# Antibody Fv variants against the Desulfovibrio phage transcriptional regulator AlpA

Target, AlpA (possibly one domain of it): MTTHEIMAIPPAIPLEGFVRTKQVLQMFPIGRTTLWRKIRAGKFPKPRKLGPKTSVWDVAELRALKDSIMREDGNEQF

Starting Fv, numbered sequentially along each chain: VH: QVQLQESGPGLVKPSETLSLTCSISGVSVRYYAWSWIRQSPGKGLEWIGYIFFGGTTYYNPSLKSRLTISVDTSKNQFSLKITSVTAADTAVYYCASSRPFRSFAAHYWGQGTPVTVSS VL: EIVLTQSPATLSVSPGGRASLSCRASQSVRNDLSWYQQKPGQAPRLVIYGASSRATDISPRFSGSRSGTDFNLTISRMQSGDFAVYFCQQTDSAPRTFGQGTKLEIK

Here is the predicted structure of the unmutated complex.
Amino acid sequence: MTTHEIMAIPPAIPLEGFVRTKQVLQMFPIGRTTLWRKIRAGKFPKPRKLGPKTSVWDVAELRALKDSIMREDGNEQF
Amino acid sequence: QVQLQESGPGLVKPSETLSLTCSISGVSVRYYAWSWIRQSPGKGLEWIGYIFFGGTTYYNPSLKSRLTISVDTSKNQFSLKITSVTAADTAVYYCASSRPFRSFAAHYWGQGTPVTVSS
Amino acid sequence: EIVLTQSPATLSVSPGGRASLSCRASQSVRNDLSWYQQKPGQAPRLVIYGASSRATDISPRFSGSRSGTDFNLTISRMQSGDFAVYFCQQTDSAPRTFGQGTKLEIK
Repeated sequence: MTTHEIMAIPPAIPLEGFVRTKQVLQMFPIGRTTLWRKIRAGKFPKPRKLGPKTSVWDVAELRALKDSIMREDGNEQF
Repeated sequence: QVQLQESGPGLVKPSETLSLTCSISGVSVRYYAWSWIRQSPGKGLEWIGYIFFGGTTYYNPSLKSRLTISVDTSKNQFSLKITSVTAADTAVYYCASSRPFRSFAAHYWGQGTPVTVSS
Repeated sequence: EIVLTQSPATLSVSPGGRASLSCRASQSVRNDLSWYQQKPGQAPRLVIYGASSRATDISPRFSGSRSGTDFNLTISRMQSGDFAVYFCQQTDSAPRTFGQGTKLEIK
């Protein structure tokens, strides 16, 4: 992490709409290679393709996944 | 505490559609990945597929052309349909849940519901 | 798809004894290997996840380990409730797959 990255305001993650890979990796701080491995393994939602090099995700689905990771229901604890 | 219960017809005729529902209590269907798994006599366990919250599905390729898994958030349920069934689809069907941080291991299981495909 | 080969098919152990069950993956599954116990007429029960982590309320008598693509479940001081069929499962790659099971029976 560089000094300017520490000082920068991170891009907003909207409450609804679509986000791209960079925003996904901000929400889920994993490597790009790990992300695609998880998608292939069925452990992360598949993106929608808007073009050959444009992958987007529904932000609502990503927020629900994040909430699922962070929550504890009464029968299991982290 | 999370509880899952399968429901649906125990007998299905060949070529028809097998349709099962899993009712969930103790947690919203929105918060886990949800799987269907079956166990046939002598063959052990077979993963059928699962659904993320929001509707993204992953199907076992051996069955994918005949499968639909869907979620009904208003009823807190998810469902399985297998079309064009044959005797090979006779099995005990389980619904199960898993958490992302548990390597998607199936932590909560329903009791299982037997389905026989026979004329 | 990834094939999980369990051995032996049947293992006979005296009460109080020690069981070691094997699961070999046809390729790397990292640590995404879990073990389930299934008693007659019941759903499977998660015992080990992540190769070596015990599920909630599982006795420390159960231990999981990994060496490359070889995984073991060890049960010490066997009790009557431990005699069951055990399945391994990998969740590293879709489709997720199970081993065919090892029946652990009283000697």

All structures and binding outcomes here are computed predictions, and none was tested experimentally.

## VH G54V, VH Y108D and VL R96L

The variant with VH G54V, VH Y108D and VL R96L was predicted to bind less tightly than the starting design, which remained the working design. VH Gly54 had grazed target Glu61, VL Arg96 had grazed target Gly42 and Lys43, and VH Tyr108 had made no consistent contact. The variant could not be placed reliably on the target, so contacts did not explain the loss.

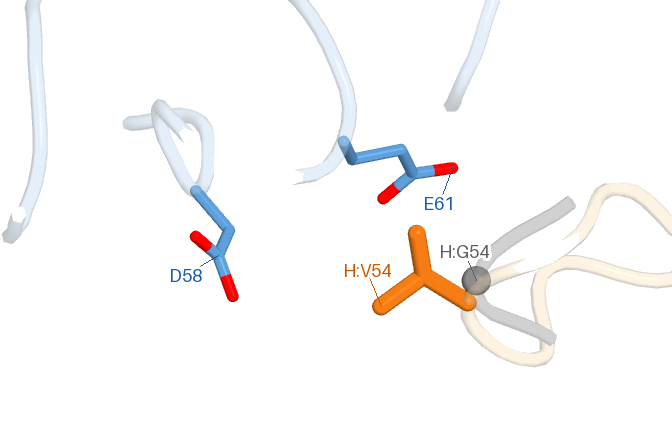
VH G54V with target Asp58 and Glu61, showing the old side chain in gray, the new one in orange and target residues in blue. The close-ups each come from a single predicted structure, whose polar contacts are dashed; the description keeps to bonds found in a majority of the models.

## VH V27I and Y31L

With VH V27I and Y31L, the Fv gripped the target about the same in the model, and neither was kept. In CDR-H1, Ile27 gained a faint contact with target Arg71. Leu31 lost the tyrosine's packing against target Asp67 but retained its contact with Arg71 and its main-chain hydrogen bond to Ser68. The aromatic ring appeared dispensable.

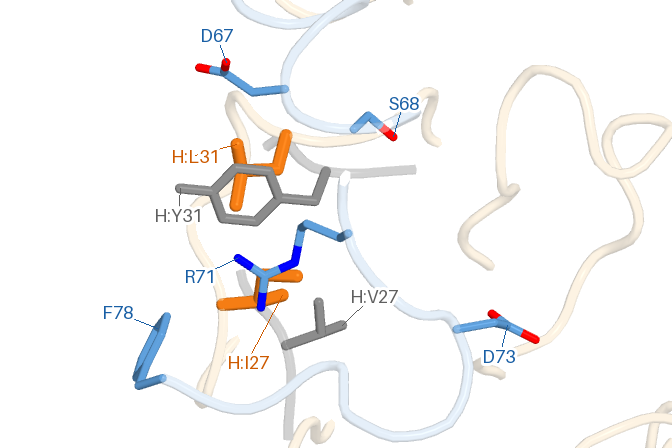
VH Y31L and V27I with target Asp67, Ser68, Arg71 and Asp73.

## VH Y31A and VL A94V

VH Y31A and VL A94V came next, and predicted affinity improved. VH Ala31 gave up the tyrosine's contacts and hydrogen-bonded to target Arg71 through its main chain. VL Val94 in CDR-L3 remained peripheral, while nearby VL Arg96 gained a bond to the backbone of target Ala41. Removing the ring may have let the Fv settle differently, though neither mutation was isolated. This became the working design.

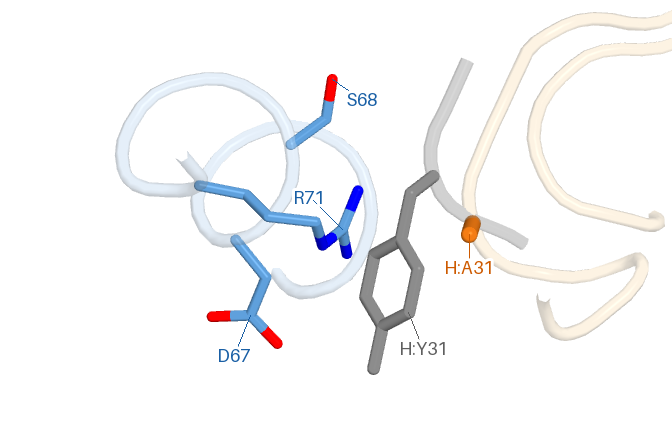
VH Y31A with target Asp67, Ser68 and Arg71.

## VH A31T, R99Y and R102S

The VH A31T, R99Y and R102S variant was predicted to bind about as tightly as the working design and was not kept. Thr31 lost the bond to target Arg71, and replacing the CDR-H3 arginines removed their salt bridges to target Glu76. Tyr99 instead hydrogen-bonded to the backbone of target Ser68 and Arg71 and lay against Arg71 and Asp73, perhaps offsetting the lost charge pairing.

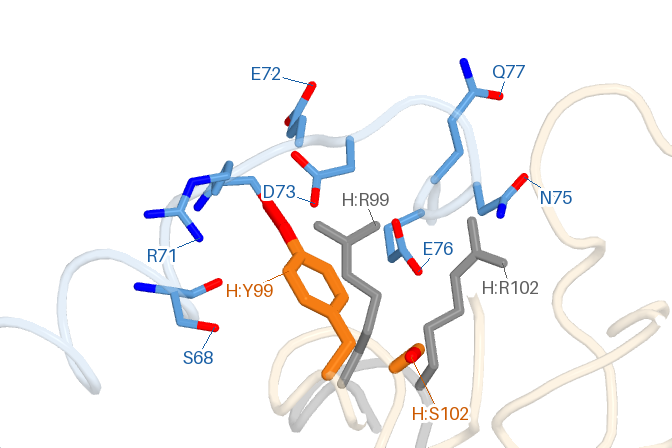
VH R99Y and R102S with target Ser68, Arg71, Asp73 and Glu76.

## VH A31F, Y58N and R102H

With VH A31F, Y58N and R102H, the modelled grip was worse, and the variant was dropped. Tyr58 in CDR-H2 had hydrogen-bonded to the backbone of target Ile39 and Phe44 while resting against Gly42 and Lys46. The shorter Asn58 made only glancing contact, a plausible source of the loss. His102 reduced the salt bridge with target Glu76 to a hydrogen bond, and Phe31 bonded through its main chain to target Ser68 rather than Arg71.

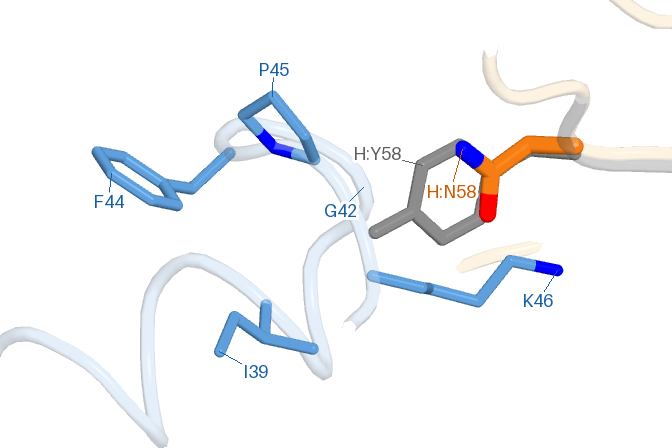
VH Y58N with target Ile39, Gly42, Phe44 and Lys46.

## VL D92N and R96L

For VL D92N and R96L, predicted affinity worsened, and both were discarded. Asn92, like the aspartate, only skimmed target Ala41 and Lys43. Arg96 had hydrogen-bonded to the backbone of target Ala41 and Gly42, whereas Leu96 made no lasting contact. Exposed carbonyls at a helix end suit a long hydrogen-bond donor, so losing the arginine was the likelier cause.

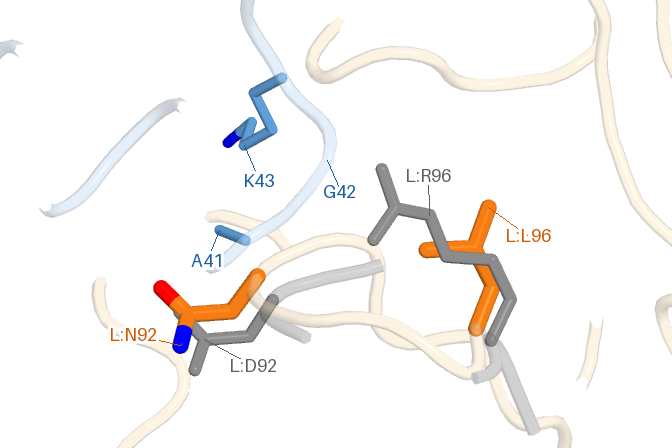
VL R96L and D92N with target Ala41, Gly42 and Lys43.

## VH T56V and Y58F

The VH T56V and Y58F variant was predicted to bind less tightly than the working design and was set aside. Each mutation removed a CDR-H2 hydroxyl while roughly preserving shape. Val56 lost the hydrogen bond to target Glu61 and most of its packing. Phe58 still lay against target Gly42 and Lys46 but could not bond to the Ile39 and Phe44 backbone. Shape alone seemed insufficient here.

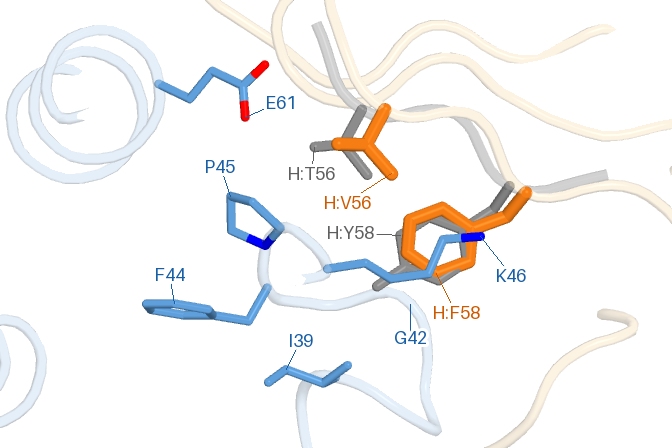
VH Y58F and T56V with target Ile39, Phe44, Lys46 and Glu61.

## VH F104Y and VL S93N

With VH F104Y and VL S93N, the Fv was predicted to grip better, and it became the working design. VH Tyr104 in CDR-H3 kept the ring against target Lys43 and added a hydrogen bond to that residue's backbone. VL Asn93 only brushed target Arg40 and Ala41. The added hydroxyl was a plausible contributor, but was not tested alone.

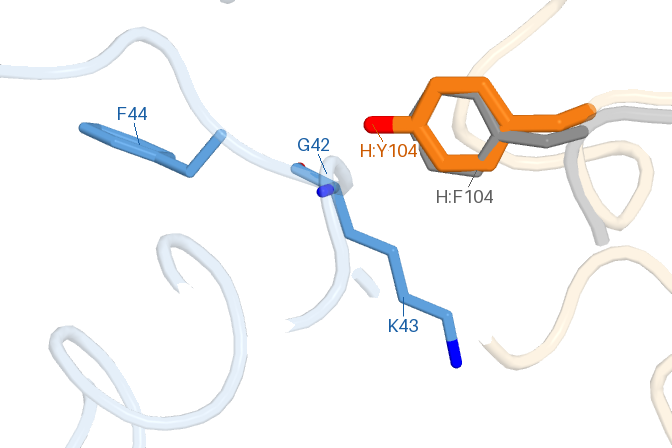
VH F104Y with target Gly42, Lys43 and Phe44.

## VH G54N and F101L

After VH G54N and F101L, predicted affinity fell sharply, and neither was retained. Asn54 made a new hydrogen bond to target Glu61, but VH Thr56 lost its own bonds to that glutamate, suggesting competition. In CDR-H3, Phe101 had nestled against target Ile69, Gln77 and Phe78, while the smaller Leu101 hardly reached Ile69 and Arg71. Either change could have been costly.

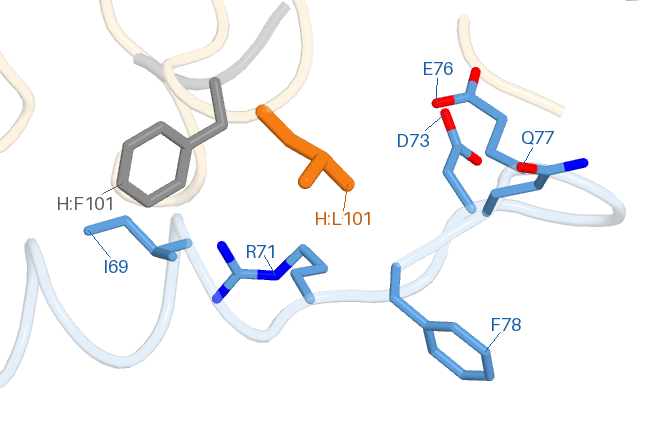
VH F101L with target Ile69, Arg71, Gln77 and Phe78.

## VH G54L, VH R99K and VL R96W

The VH G54L, VH R99K and VL R96W variant was predicted to bind less tightly and was not adopted. VH Leu54 added packing against target Ala60 and Glu61. VH Lys99 paired with target Glu76 instead of Glu72, and VL Trp96 kept the bond to the target Ala41 backbone but not to Gly42. Salt bridges from VH Arg102 to target Glu76 and from VL Asp92 to target Lys43 disappeared. The polar losses apparently outweighed the added packing.

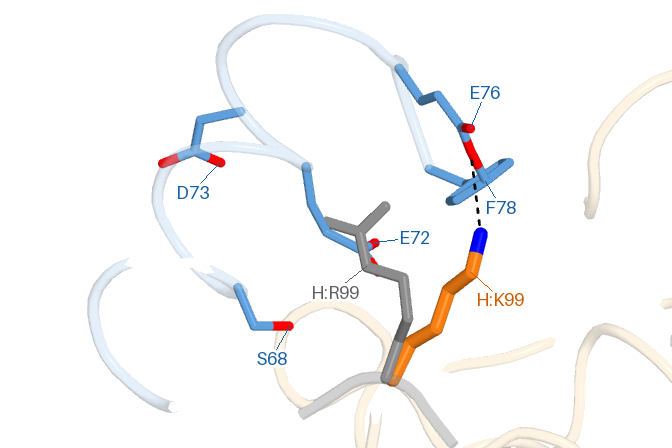
VH R99K with target Glu72, Asp73 and Glu76.

## VH F52G and VL R30I

With VH F52G and VL R30I, the predicted grip was far worse, leaving the working design unchanged. VH Phe52 in CDR-H2 had covered target Lys43, Phe44, Pro45 and Glu61, a surface that glycine cannot fill. VL Arg30 in CDR-L1 had lain against the like-charged target Arg37. Any relief of that repulsion probably failed to make up for the missing ring, though no dependable complex emerged.

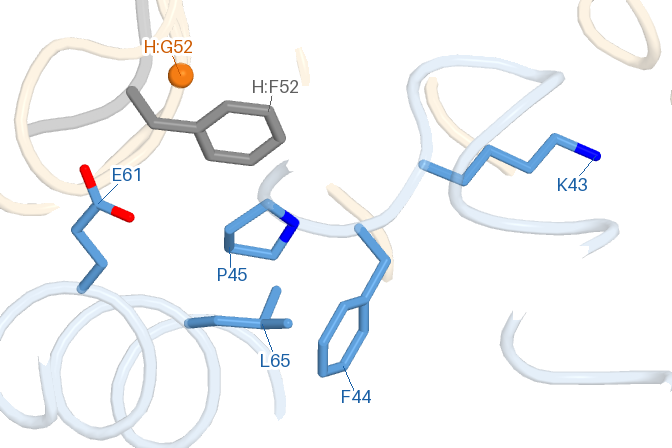
VH F52G with target Lys43, Phe44, Pro45 and Glu61.

## VH F52Y and VL D92R

For VH F52Y and VL D92R, computed affinity worsened greatly, and the pair was dropped. VH Tyr52 stayed against target Phe44 and Pro45 but lost Lys43 and Glu61. VL Arg92 replaced a salt bridge to target Lys43 with a positive charge near target Arg37. Reversing the charge beside this basic patch may have done much of the damage.

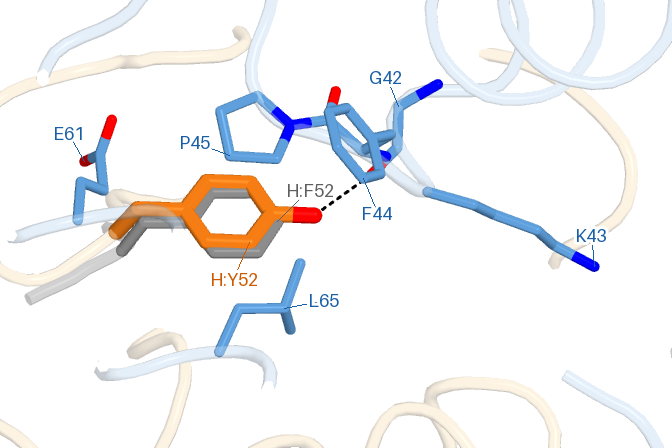
VH F52Y with target Lys43, Phe44, Pro45 and Glu61.

## VH F52Y, VH R102V and VL D32A

The VH F52Y, VH R102V and VL D32A variant was predicted to bind far less tightly and was discarded. It had no credible modelled placement. Valine could not reproduce the salt bridges from VH Arg102 to target Asp73 and Glu76, nor alanine the one from VL Asp32 to target Lys43. Those losses could account for the result, leaving the effect of VH Tyr52 unresolved.

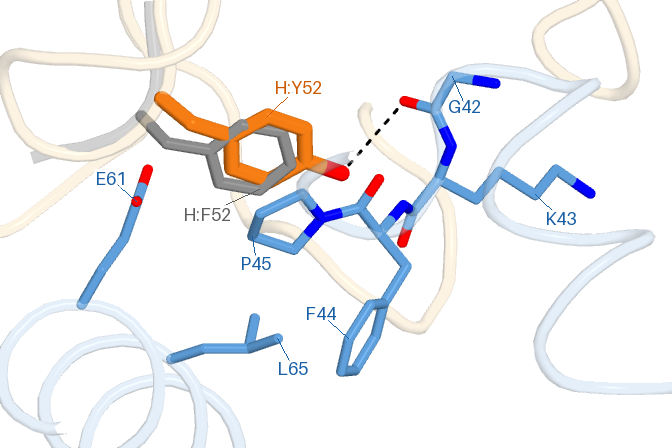
VH F52Y with target Gly42, Lys43, Phe44, Pro45 and Glu61.

## VH F53L, VH G55V and VL Y49F

With VH F53L, VH G55V and VL Y49F, the Fv gripped worse in the model, and none was kept. VH Leu53 touched target Leu65 as well as Ala64. VH Val55 pressed against target Glu61, while VH Thr56 lost its bonds to Glu61 and its contact with Pro45, suggesting crowding in CDR-H2. In the VL framework, Phe49 lacked the hydroxyl that had bonded to target Glu76.

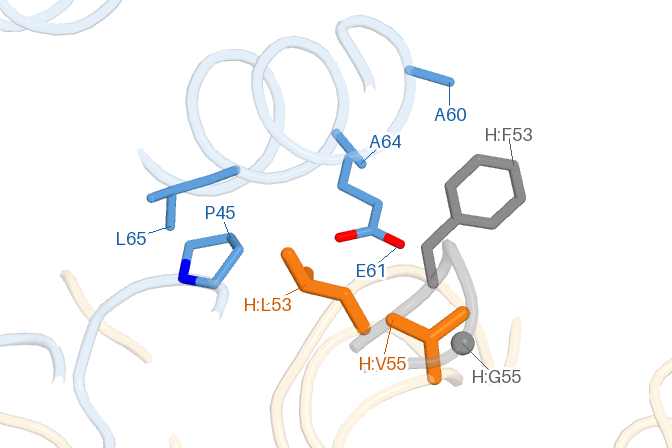
VH F53L and G55V with target Pro45, Glu61, Ala64 and Leu65.

## VH Y58L, VL R30H and VL R96I

After VH Y58L, VL R30H and VL R96I, predicted affinity dropped steeply, and the working design stood. Aliphatic side chains could not replace the bonds that VH Tyr58 and VL Arg96 had made to the target backbone between Ile39 and Lys46, which may explain the drop. The complex was too uncertain to show how VL His30 fared beside target Arg37.

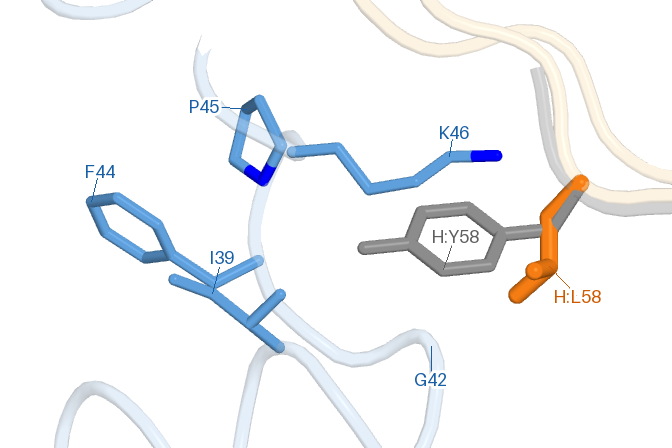
VH Y58L, with the variant laid onto the earlier design's pose, beside target Ile39, Gly42, Phe44 and Lys46.

## VH Y50L, S98N and S103N

The VH Y50L, S98N and S103N variant was predicted to bind more tightly and became the working design. Leu50 gave up a hydrogen bond to the target Gly42 backbone, Asn98 made no persistent contact, and Asn103 gained a bond to target Glu76. VH Phe101 newly reached target Phe28, Ile30 and Lys38, although VH Arg102 lost its salt bridge to Glu76 and VL Asp92 its bridge to Lys43. Repositioning of CDR-H3 may have driven the gain.

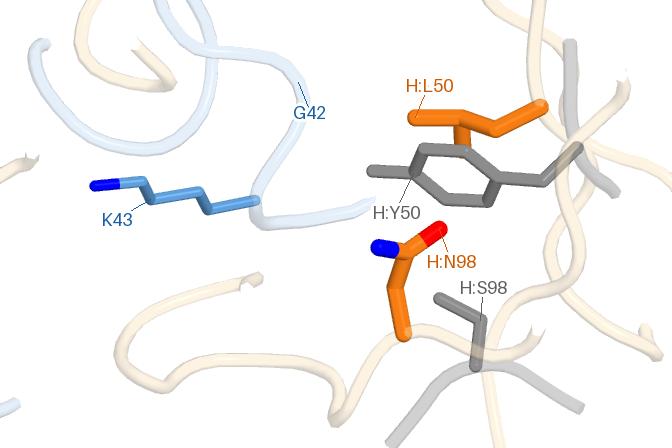
VH Y50L and S98N with target Gly42 and Lys43.

## VH F52Y, F101R and Y104F

With VH F52Y, F101R and Y104F, the predicted grip was better, and all were carried forward. Tyr52 now hydrogen-bonded to the backbone of target Gly42 and Phe44, perhaps using room left by VH Y50L, which the earlier Tyr52 variants lacked. Arg101 traded broad hydrophobic packing for bonds to the backbone of target Ile69, Gly74 and Glu76, in an acidic region suited to its charge. Phe104 remained against target Lys43, where Tyr104 had already lost its hydrogen bond.

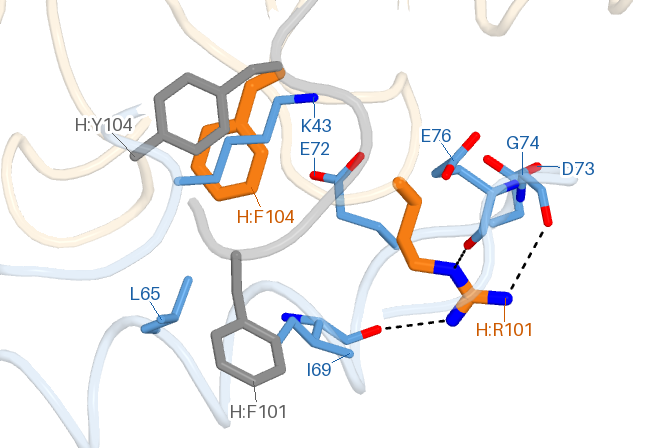
VH F101R and Y104F, with the old binder laid onto the new pose, beside target Lys43, Ile69, Glu72, Gly74 and Glu76.

## Final design

The best design carried VH Y31A, Y50L, F52Y, S98N, F101R and S103N, with VL S93N and A94V. It was predicted to bind far better than the start, and its interface was modelled with confidence.

Final Fv: VH: QVQLQESGPGLVKPSETLSLTCSISGVSVRAYAWSWIRQSPGKGLEWIGLIYFGGTTYYNPSLKSRLTISVDTSKNQFSLKITSVTAADTAVYYCASNRPRRNFAAHYWGQGTPVTVSS VL: EIVLTQSPATLSVSPGGRASLSCRASQSVRNDLSWYQQKPGQAPRLVIYGASSRATDISPRFSGSRSGTDFNLTISRMQSGDFAVYFCQQTDNVPRTFGQGTKLEIK

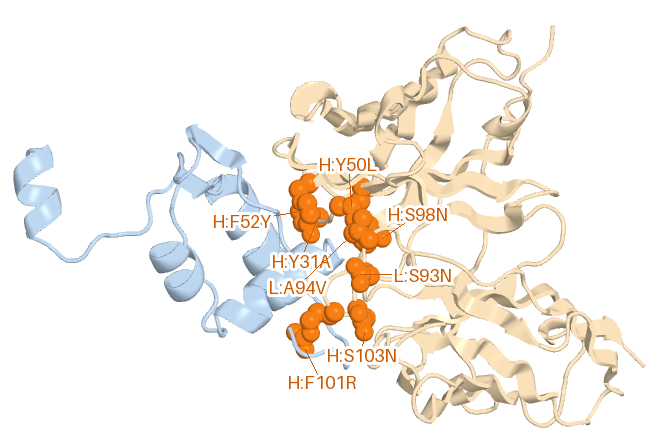
The final complex, with the target pale blue, the binder pale orange and side chains that differ from the start as orange spheres.

## What the predictions favored

Because mutations always came in groups, these preferences are inferences. The target backbone from Ile39 to Lys46 favored hydrogen-bond donors with reach: VH Tyr58, VL Arg96 and, alongside VH Leu50, VH Tyr52. Target Lys43 suited an acid at VL 32 and an aromatic ring at VH 104. Target Glu61 suited the hydroxyl of VH Thr56 and the main chain of VH Gly54 and Gly55.

The target's acidic tail, Glu72 to Glu76, favored basic and polar CDR-H3 residues, finally Arg99, Arg101, Arg102 and Asn103, although a variant with Tyr99 and Ser102 held level. VH 101 did best with a large side chain that reached target Ile69, while a small one sufficed at VH 31.

The predictions disfavored variants that replaced VH Tyr58 or VL Arg96, added side chains at VH 54 or 55, removed the ring at VH 52 or the acid at VL 32, or put a positive charge at VL 92. Extra hydrophobic contact generally did not compensate for disrupting the hydrogen bonds around target Gly42 and Glu61.